# Binding determinants of a minibinder against holo-[acyl-carrier-protein] synthase

The binder covers a largely helical surface of holo-[acyl-carrier-protein] synthase from Pseudomonadota. This surface combines a cluster of arginines, a patch of aromatic and aliphatic side chains, a lysine-bearing loop and a short stretch of strand. The 81-residue minibinder meets it with four strands and their adjoining loops. All structures and changes in binding described here come from computation rather than experiment.

Target sequence: MIRAVGTDLVPVAQIARWWGRFPERAARRLFTDAEQHRFAGMVPARLHEHIAGRLAVKEAVFKCLEAPKGIGWRDVAVLGGRGTPPSIELFGVAQETFQAAGGGIWHVSISHAAGMATAVAIWEQRGQNDG

Starting binder sequence: SRALRDSVARIVEAIRDALAAKGVDPDVAIYFEGDEADVVIRYRDGGKSYTILIFFDRNPDTDEVTAEAYTLVFTDLNDHN

Predicted starting complex, target first:
């Protein structure tokens, strides 16, 4: 059963403006080390689209969790996505909220068009009827 | 440093007060690292989510503190009409 659906939209131009001024500090505050590893080797335009998509996923996940007090950007890691669907790892308050609600499975999709990144996050749980 | 901590506290408190006047209670995370401080503020208002990143830097010779702030806006794709 679908527990929640979150959606989000992020303009890539927002990322382009401030990523160029403080890339290391922005990365440290918004992404886990594992996520930051994926930034290496990307040219700026591709990197900005990548970042916008990953932040859109994180925000969609926050909406599914109803943005509990204290949830942070590094509490949601968005991994994979090259040749496979992106996957989610949760930490801290995000993980605690997810597990307290009974956990489940994440389905995530990222799309880019017209200078925007869009994301859908679906939180699926086995229903009590299933057993 | 005291100058860095005082500057951060003053600016964060001002932002909290402005948001409280609108009935908004933000999440605030503050990171101190040497002569730098980074602030991440997250809140929701009017069907949108906002993240403010504030990067503070202290000049160790003059004790002067500077700050630059950047706002990210996140918009739902859900029907709002």
């Amino acid at each position: 059963m679908i527990r929640a659906v979150g959606t989000d939209l992020v303009p890539v131009a927002q990322i382009a403006r401030w990523w160029g001024r403080f890339p290391e500090r922005a990365a440290r505050r918004l992404f886990t080390d594992a996520e930051q590893h994926r930034f290496a080797g990307m040219v700026p335009a591709r990197l900005h689209e990548h970042i916008a998509g990953r932040l859109a996923v994180k925000e969609a996940v926050f909406k599914c969790l109803e943005a509990p007090k204290g949830i942070g950007w590094r509490d949601v890691a968005v991994l994979g996505g090259r040749g496979t669907p992106p996957s989610i790892e949760l930490f801290g308050v995000a993980q605690e909220t997810f597990q307290a609600a009974g956990g489940g499975i994440w389905h995530v999709s990222i799309s880019h068009a017209a200078g925007m990144a869009t994301a859908v996050a679906i939180w699926e749980q086995r229903g009590q009827n299933d057993g | 440093s005291r100058a860095l901590r005082d500057s951060v506290a003053r600016i964060v408190e001002a932002i909290r007060d402005a948001l409280a006047a609108k009935g908004v209670d933000p999440d605030v995370a503050i990171y101190f690292e040497g002569d730098e401080a980074d602030v991440v503020i997250r809140y929701r208002d009017g069907g949108k989510s906002y993240t403010i990143l504030i990067f503070f830097d202290r000049n160790p010779d003059t004790d002067e503190v500077t700050a630059e702030a950047y706002t990210l806006v996140f918009t739902d794709l859900n029907d709002h009409n």

Each mutant is made from, and compared with, the current lead, which is initially the starting design. All mutations are in the binder.

## The arginine cluster and the rim near Lys63

Glu36 to Val, on the binder's second strand, leaves predicted binding about the same. Valine still rests against target Arg25 but gives up the salt bridges to Arg25 and Arg28, which therefore seem dispensable. The mutation is not kept.

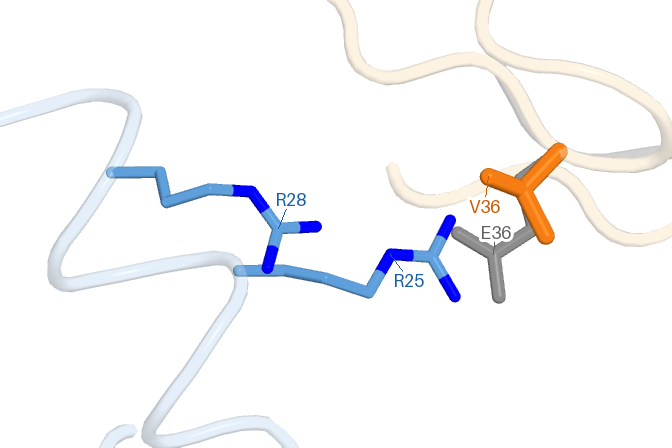
Glu36 to Val beside target Arg25 and Arg28, with the old side chain in gray, the new one in orange and target residues in blue. Dashes in these pictures mark polar contacts in a single prediction; the text counts only contacts that most of the models share.

Val40 to Ile, further along that strand, also makes little difference to predicted binding. Either side chain lies against target Arg29, while binder Thr51 loses its hydrogen bond to target Trp73 in the mutant. The starting design remains the current lead.

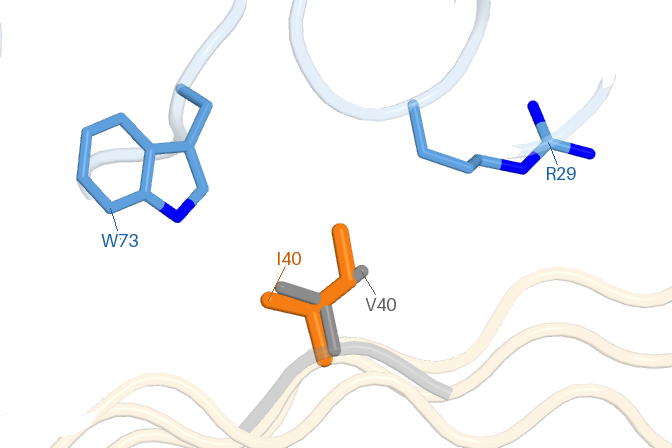
Val40 to Ile, with target Arg29 and Trp73.

With Asp76 to His, in the loop after the fourth strand, predicted binding is stronger. Aspartate forms a salt bridge with target Lys63 but sits near the like charge of target Asp8. Histidine instead packs against and hydrogen bonds to target Glu59 and Lys63, plausibly relieving repulsion while preserving polar contact. This mutant becomes the current lead.

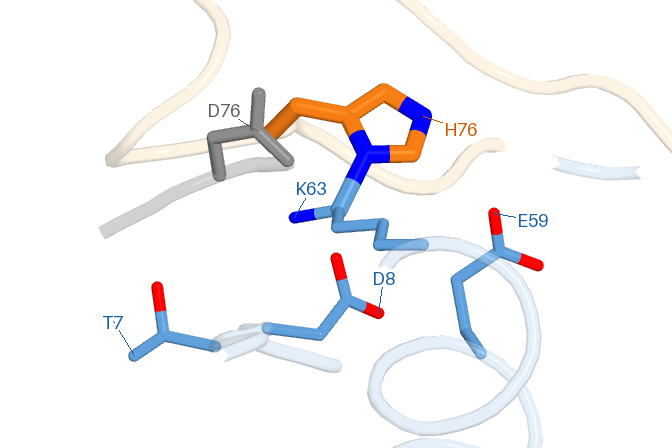
Asp76 to His, with target Asp8, Glu59 and Lys63.

Asp38 to Tyr, on the second strand, makes predicted binding much weaker. In the current lead, the aspartate pairs with target Arg25, Arg28 and Arg29, whereas tyrosine only leans on Arg29. The backbone of binder Ala37 also loses its hydrogen bond to Arg25. A neutral ring appears a poor substitute for a carboxylate here, and Asp38 stays.

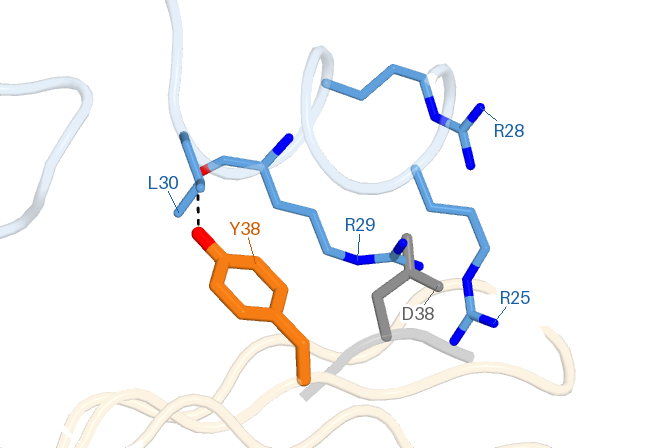
Asp38 to Tyr, with target Arg25, Arg28 and Arg29.

## The aromatic patch and its charged borders

Tyr31 to Phe and Tyr70 to Val, made together on the first and fourth strands, strengthen predicted binding. Position 31 still touches target Arg29, and position 70 still touches target Trp18 and Phe22, while binder Arg42 loses its salt bridge to target Glu59. These contacts do not explain the gain, and neither mutation can be credited alone. Both pass into the current lead.

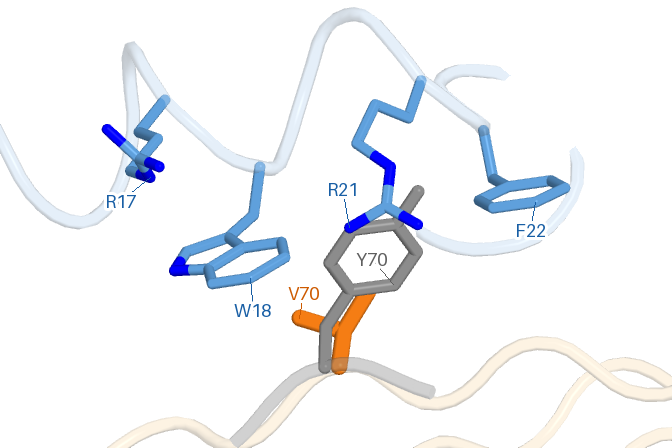
Tyr70 to Val, with target Trp18, Arg21 and Phe22.

Predicted binding is weaker for Thr51 to Val, on the third strand. Valine has a similar shape and stays against target Trp73, but cannot hydrogen bond to it. The missing hydroxyl may matter, although the Val40 mutant loses the same bond without penalty. Threonine is retained.

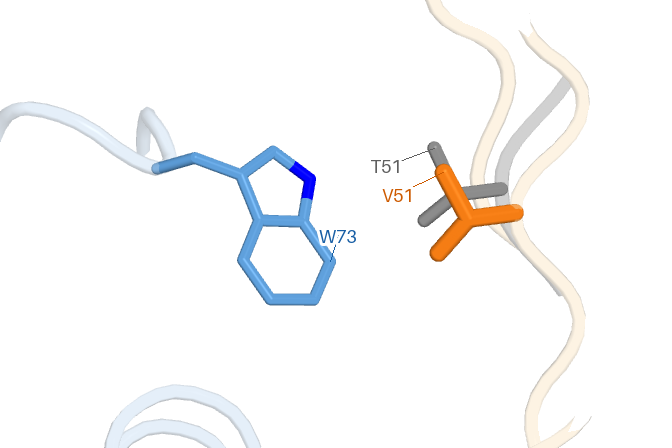
Thr51 to Val, with target Trp73.

Asp38 to Val greatly weakens predicted binding and is discarded. Contact with target Arg29 survives, but the salt bridges to Arg25 and Arg29 do not. Since a small neutral residue fares poorly just as a large one does, lost charge is a likelier cause than bulk.

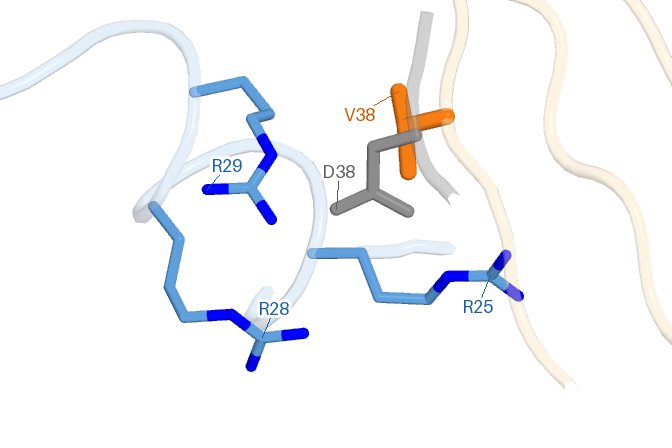
Asp38 to Val, with target Arg25, Arg28 and Arg29.

For Thr51 to Asp, predicted binding is much weaker. Aspartate preserves both the packing and the hydrogen bond with target Trp73, yet brings a negative charge close to target Glu59. Repulsion probably outweighs what is preserved, and the current lead stands.

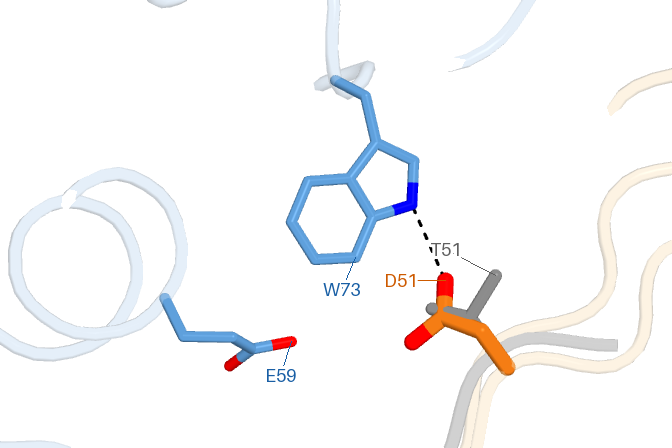
Thr51 to Asp, with target Glu59 and Trp73.

## The binder's fourth strand and following loop

Phe74 to Met causes a large drop in predicted binding. The phenyl ring sits against target Val10, Glu59 and Trp73, but methionine finds no lasting contact. The binder shifts on the target and loses hydrogen bonds to target Lys69, Ile71 and Trp73. This suggests that the rigid ring helps to seat the whole sheet, and Phe74 is kept.

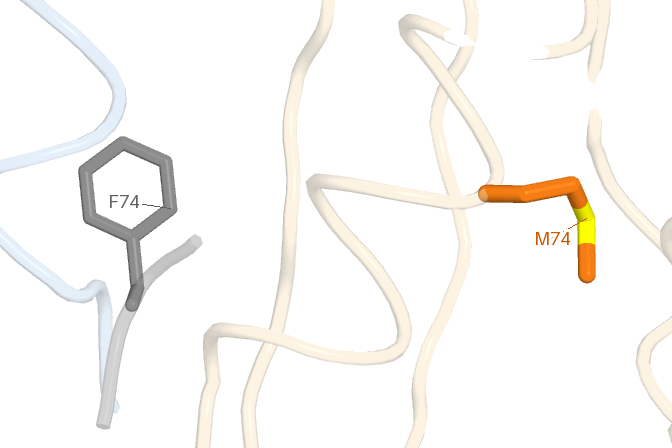
Phe74 to Met, with the old binder superimposed on the new pose and no target residue near enough to draw.

Leu77 to His leaves predicted binding essentially unchanged. Leucine lies along target Thr7 and Leu9, whereas histidine only grazes target Lys63, which gains a hydrogen bond to the backbone of binder Thr75. The loop seems able to rearrange at little cost, but the mutation is not carried forward.

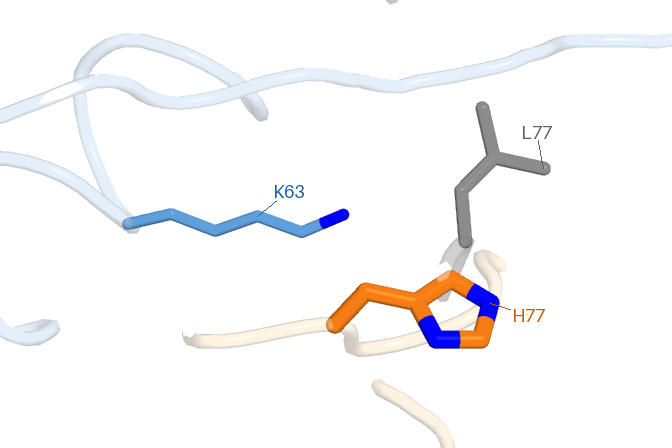
Leu77 to His near target Lys63, with the old binder superimposed on the new pose.

Leu72 to Ile gives stronger predicted binding. The side chain trades contact with target Gln14 for Trp18, arguably a better partner for a hydrocarbon. Binder Thr75 also gains a backbone-to-backbone hydrogen bond with target Leu9, and binder His76 a hydrogen bond to target Asp8. Isoleucine's preference for strand conformations may help to align this segment. The mutant becomes the current lead.

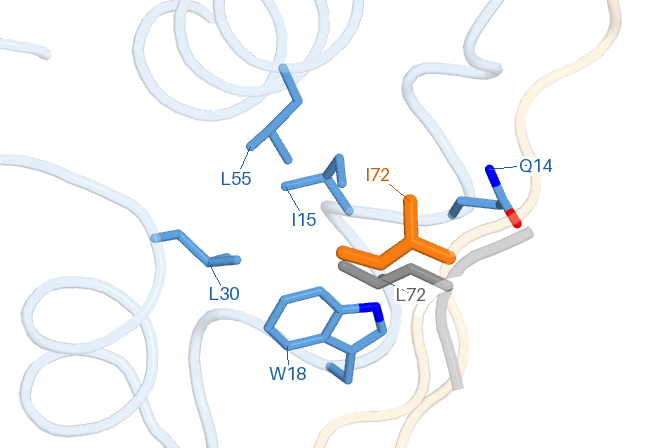
Leu72 to Ile, with target Gln14, Trp18 and their neighbours.

## The sheet opposite target Arg25 and Arg29

With Asp38 to Lys, predicted binding is far weaker. The mutant cannot be placed reliably on the target, so its contacts are unknown. A positive charge replacing the partner of target Arg25 and Arg29 would presumably be repelled, consistent with the apparent need for an acid here. Aspartate remains.

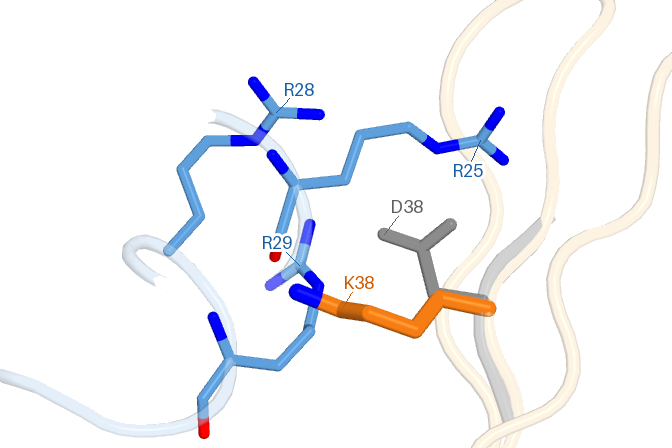
Asp38 to Lys, with the mutant superimposed on the earlier design's pose beside target Arg25, Arg28 and Arg29.

Combining Glu33 to His, on the first strand, with Ile72 to Leu sharply weakens predicted binding. Histidine gives up the salt bridge to target Arg29 without a stable replacement, and binder Glu36 loses its bridge to target Arg25. Leucine touches target Gln14 and Trp18. Undoing the earlier gain at position 72 probably explains part of the drop; its size hints that Glu33 matters too, although that mutation is not tested alone. Neither is adopted.

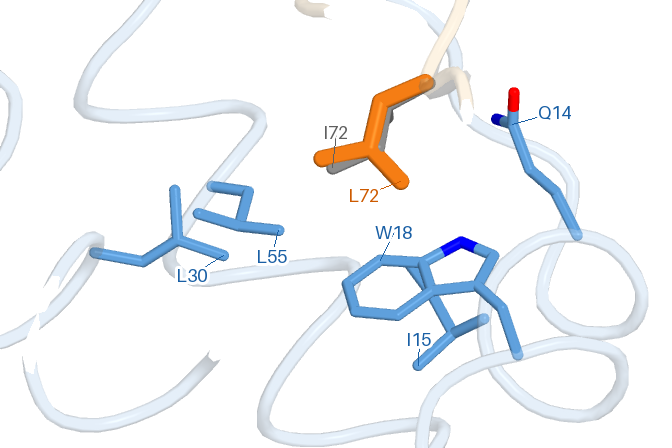
Ile72 to Leu, with target Gln14, Trp18 and their neighbours.

Phe55 to Met, on the third strand, yields much weaker predicted binding. Methionine reaches target Phe22 and Arg25 but no longer Ala26, and binder Leu53 parts from target Leu30. A flat ring probably fills this space better than a flexible chain. The current lead keeps Phe55.

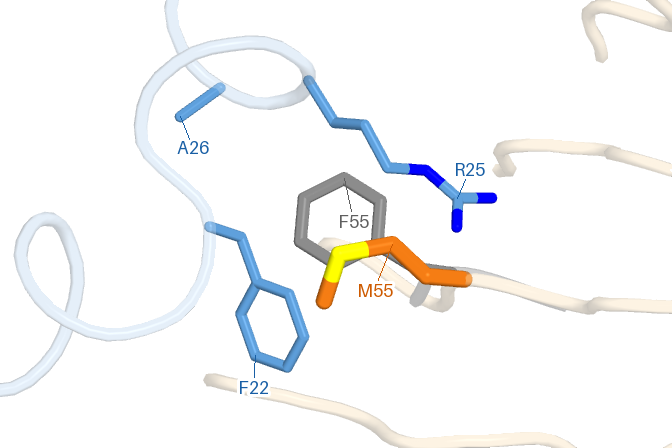
Phe55 to Met, with target Phe22, Arg25 and Ala26.

## Around target Lys69, Asp8 and Arg28

Predicted binding weakens with Asp27 to Glu, on the first strand. Both acids touch target Lys69 and hydrogen bond to the backbone of target Gly70. However, hydrogen bonds from the binder's Pro26 backbone to Lys69, and from its His76 to target Asp8, disappear. The extra methylene may displace the binder a little, and the mutation is set aside.

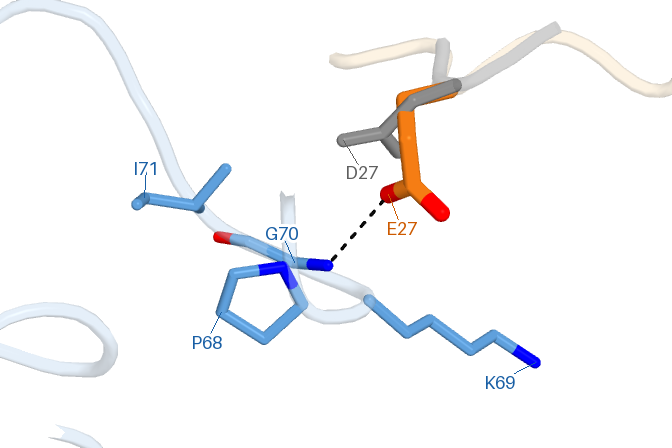
Asp27 to Glu, with target Pro68, Lys69, Gly70 and Ile71.

Phe74 to His results in weaker predicted binding and is not retained. Histidine stays against target Glu59 and Trp73 and hydrogen bonds to target Asp8, while binder His76 loses its own bond to that residue. Contact with target Val10 and Leu55 is also lost. The penalty is smaller than with methionine, suggesting that ring shape and hydrophobicity both count.

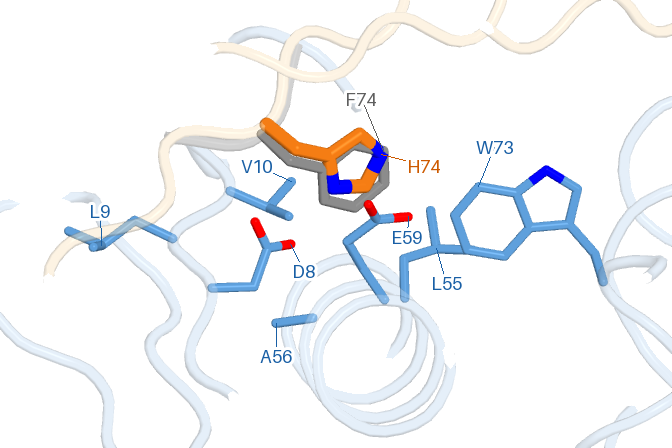
Phe74 to His, with target Asp8, Val10, Leu55, Glu59 and Trp73.

Glu36 to Asn together with His80 to Ser has no clear effect on predicted binding. Like valine, asparagine touches target Arg25 without the salt bridges to Arg25 and Arg28. Loop position 80 makes no persistent target contact with either side chain. The current lead is unchanged.

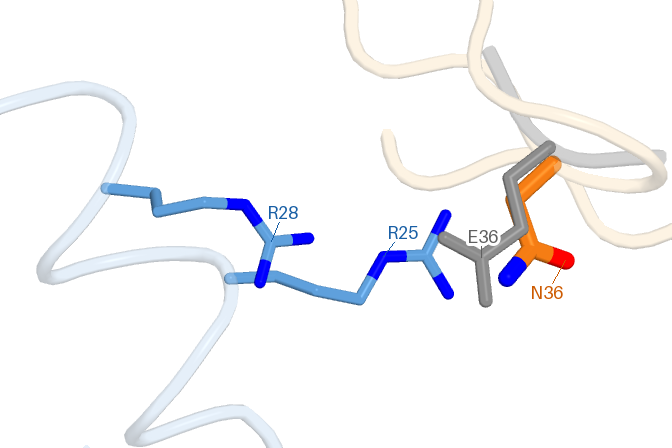
Glu36 to Asn, with target Arg25 and Arg28.

## The interface as a whole

The best design carries Tyr31 to Phe, Tyr70 to Val, Leu72 to Ile and Asp76 to His. Its predicted binding is much stronger than that of the starting design, and its interface is modelled with confidence.

Final binder sequence: SRALRDSVARIVEAIRDALAAKGVDPDVAIFFEGDEADVVIRYRDGGKSYTILIFFDRNPDTDEVTAEAVTIVFTHLNDHN

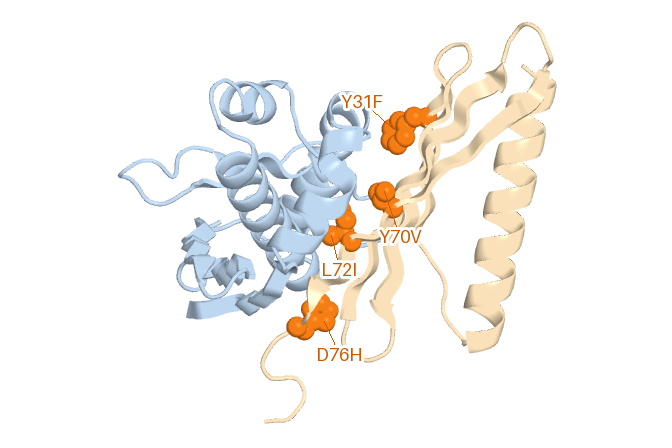
The final complex, with the target in pale blue, the binder in pale orange and side chains that differ from the start as orange spheres.

The predictions favor a binder anchored by Asp38 against the target's arginines, Phe55 against target Phe22, Arg25 and Ala26, and Phe74 among target Val10, Leu55, Glu59 and Trp73. Around these anchors, they prefer isoleucine at binder position 72, histidine at 76, threonine at 51 and the shorter acid at 27. Glu33 is probably worth keeping, while Phe31 and Val70 are supported only as a pair. Positions 36, 40, 77 and 80 tolerate the mutations tried.

The changes to avoid, according to the same predictions, are a neutral or positive residue at binder position 38, a flexible or polar replacement for an anchoring phenylalanine, and an acid placed close to target Asp8 or Glu59.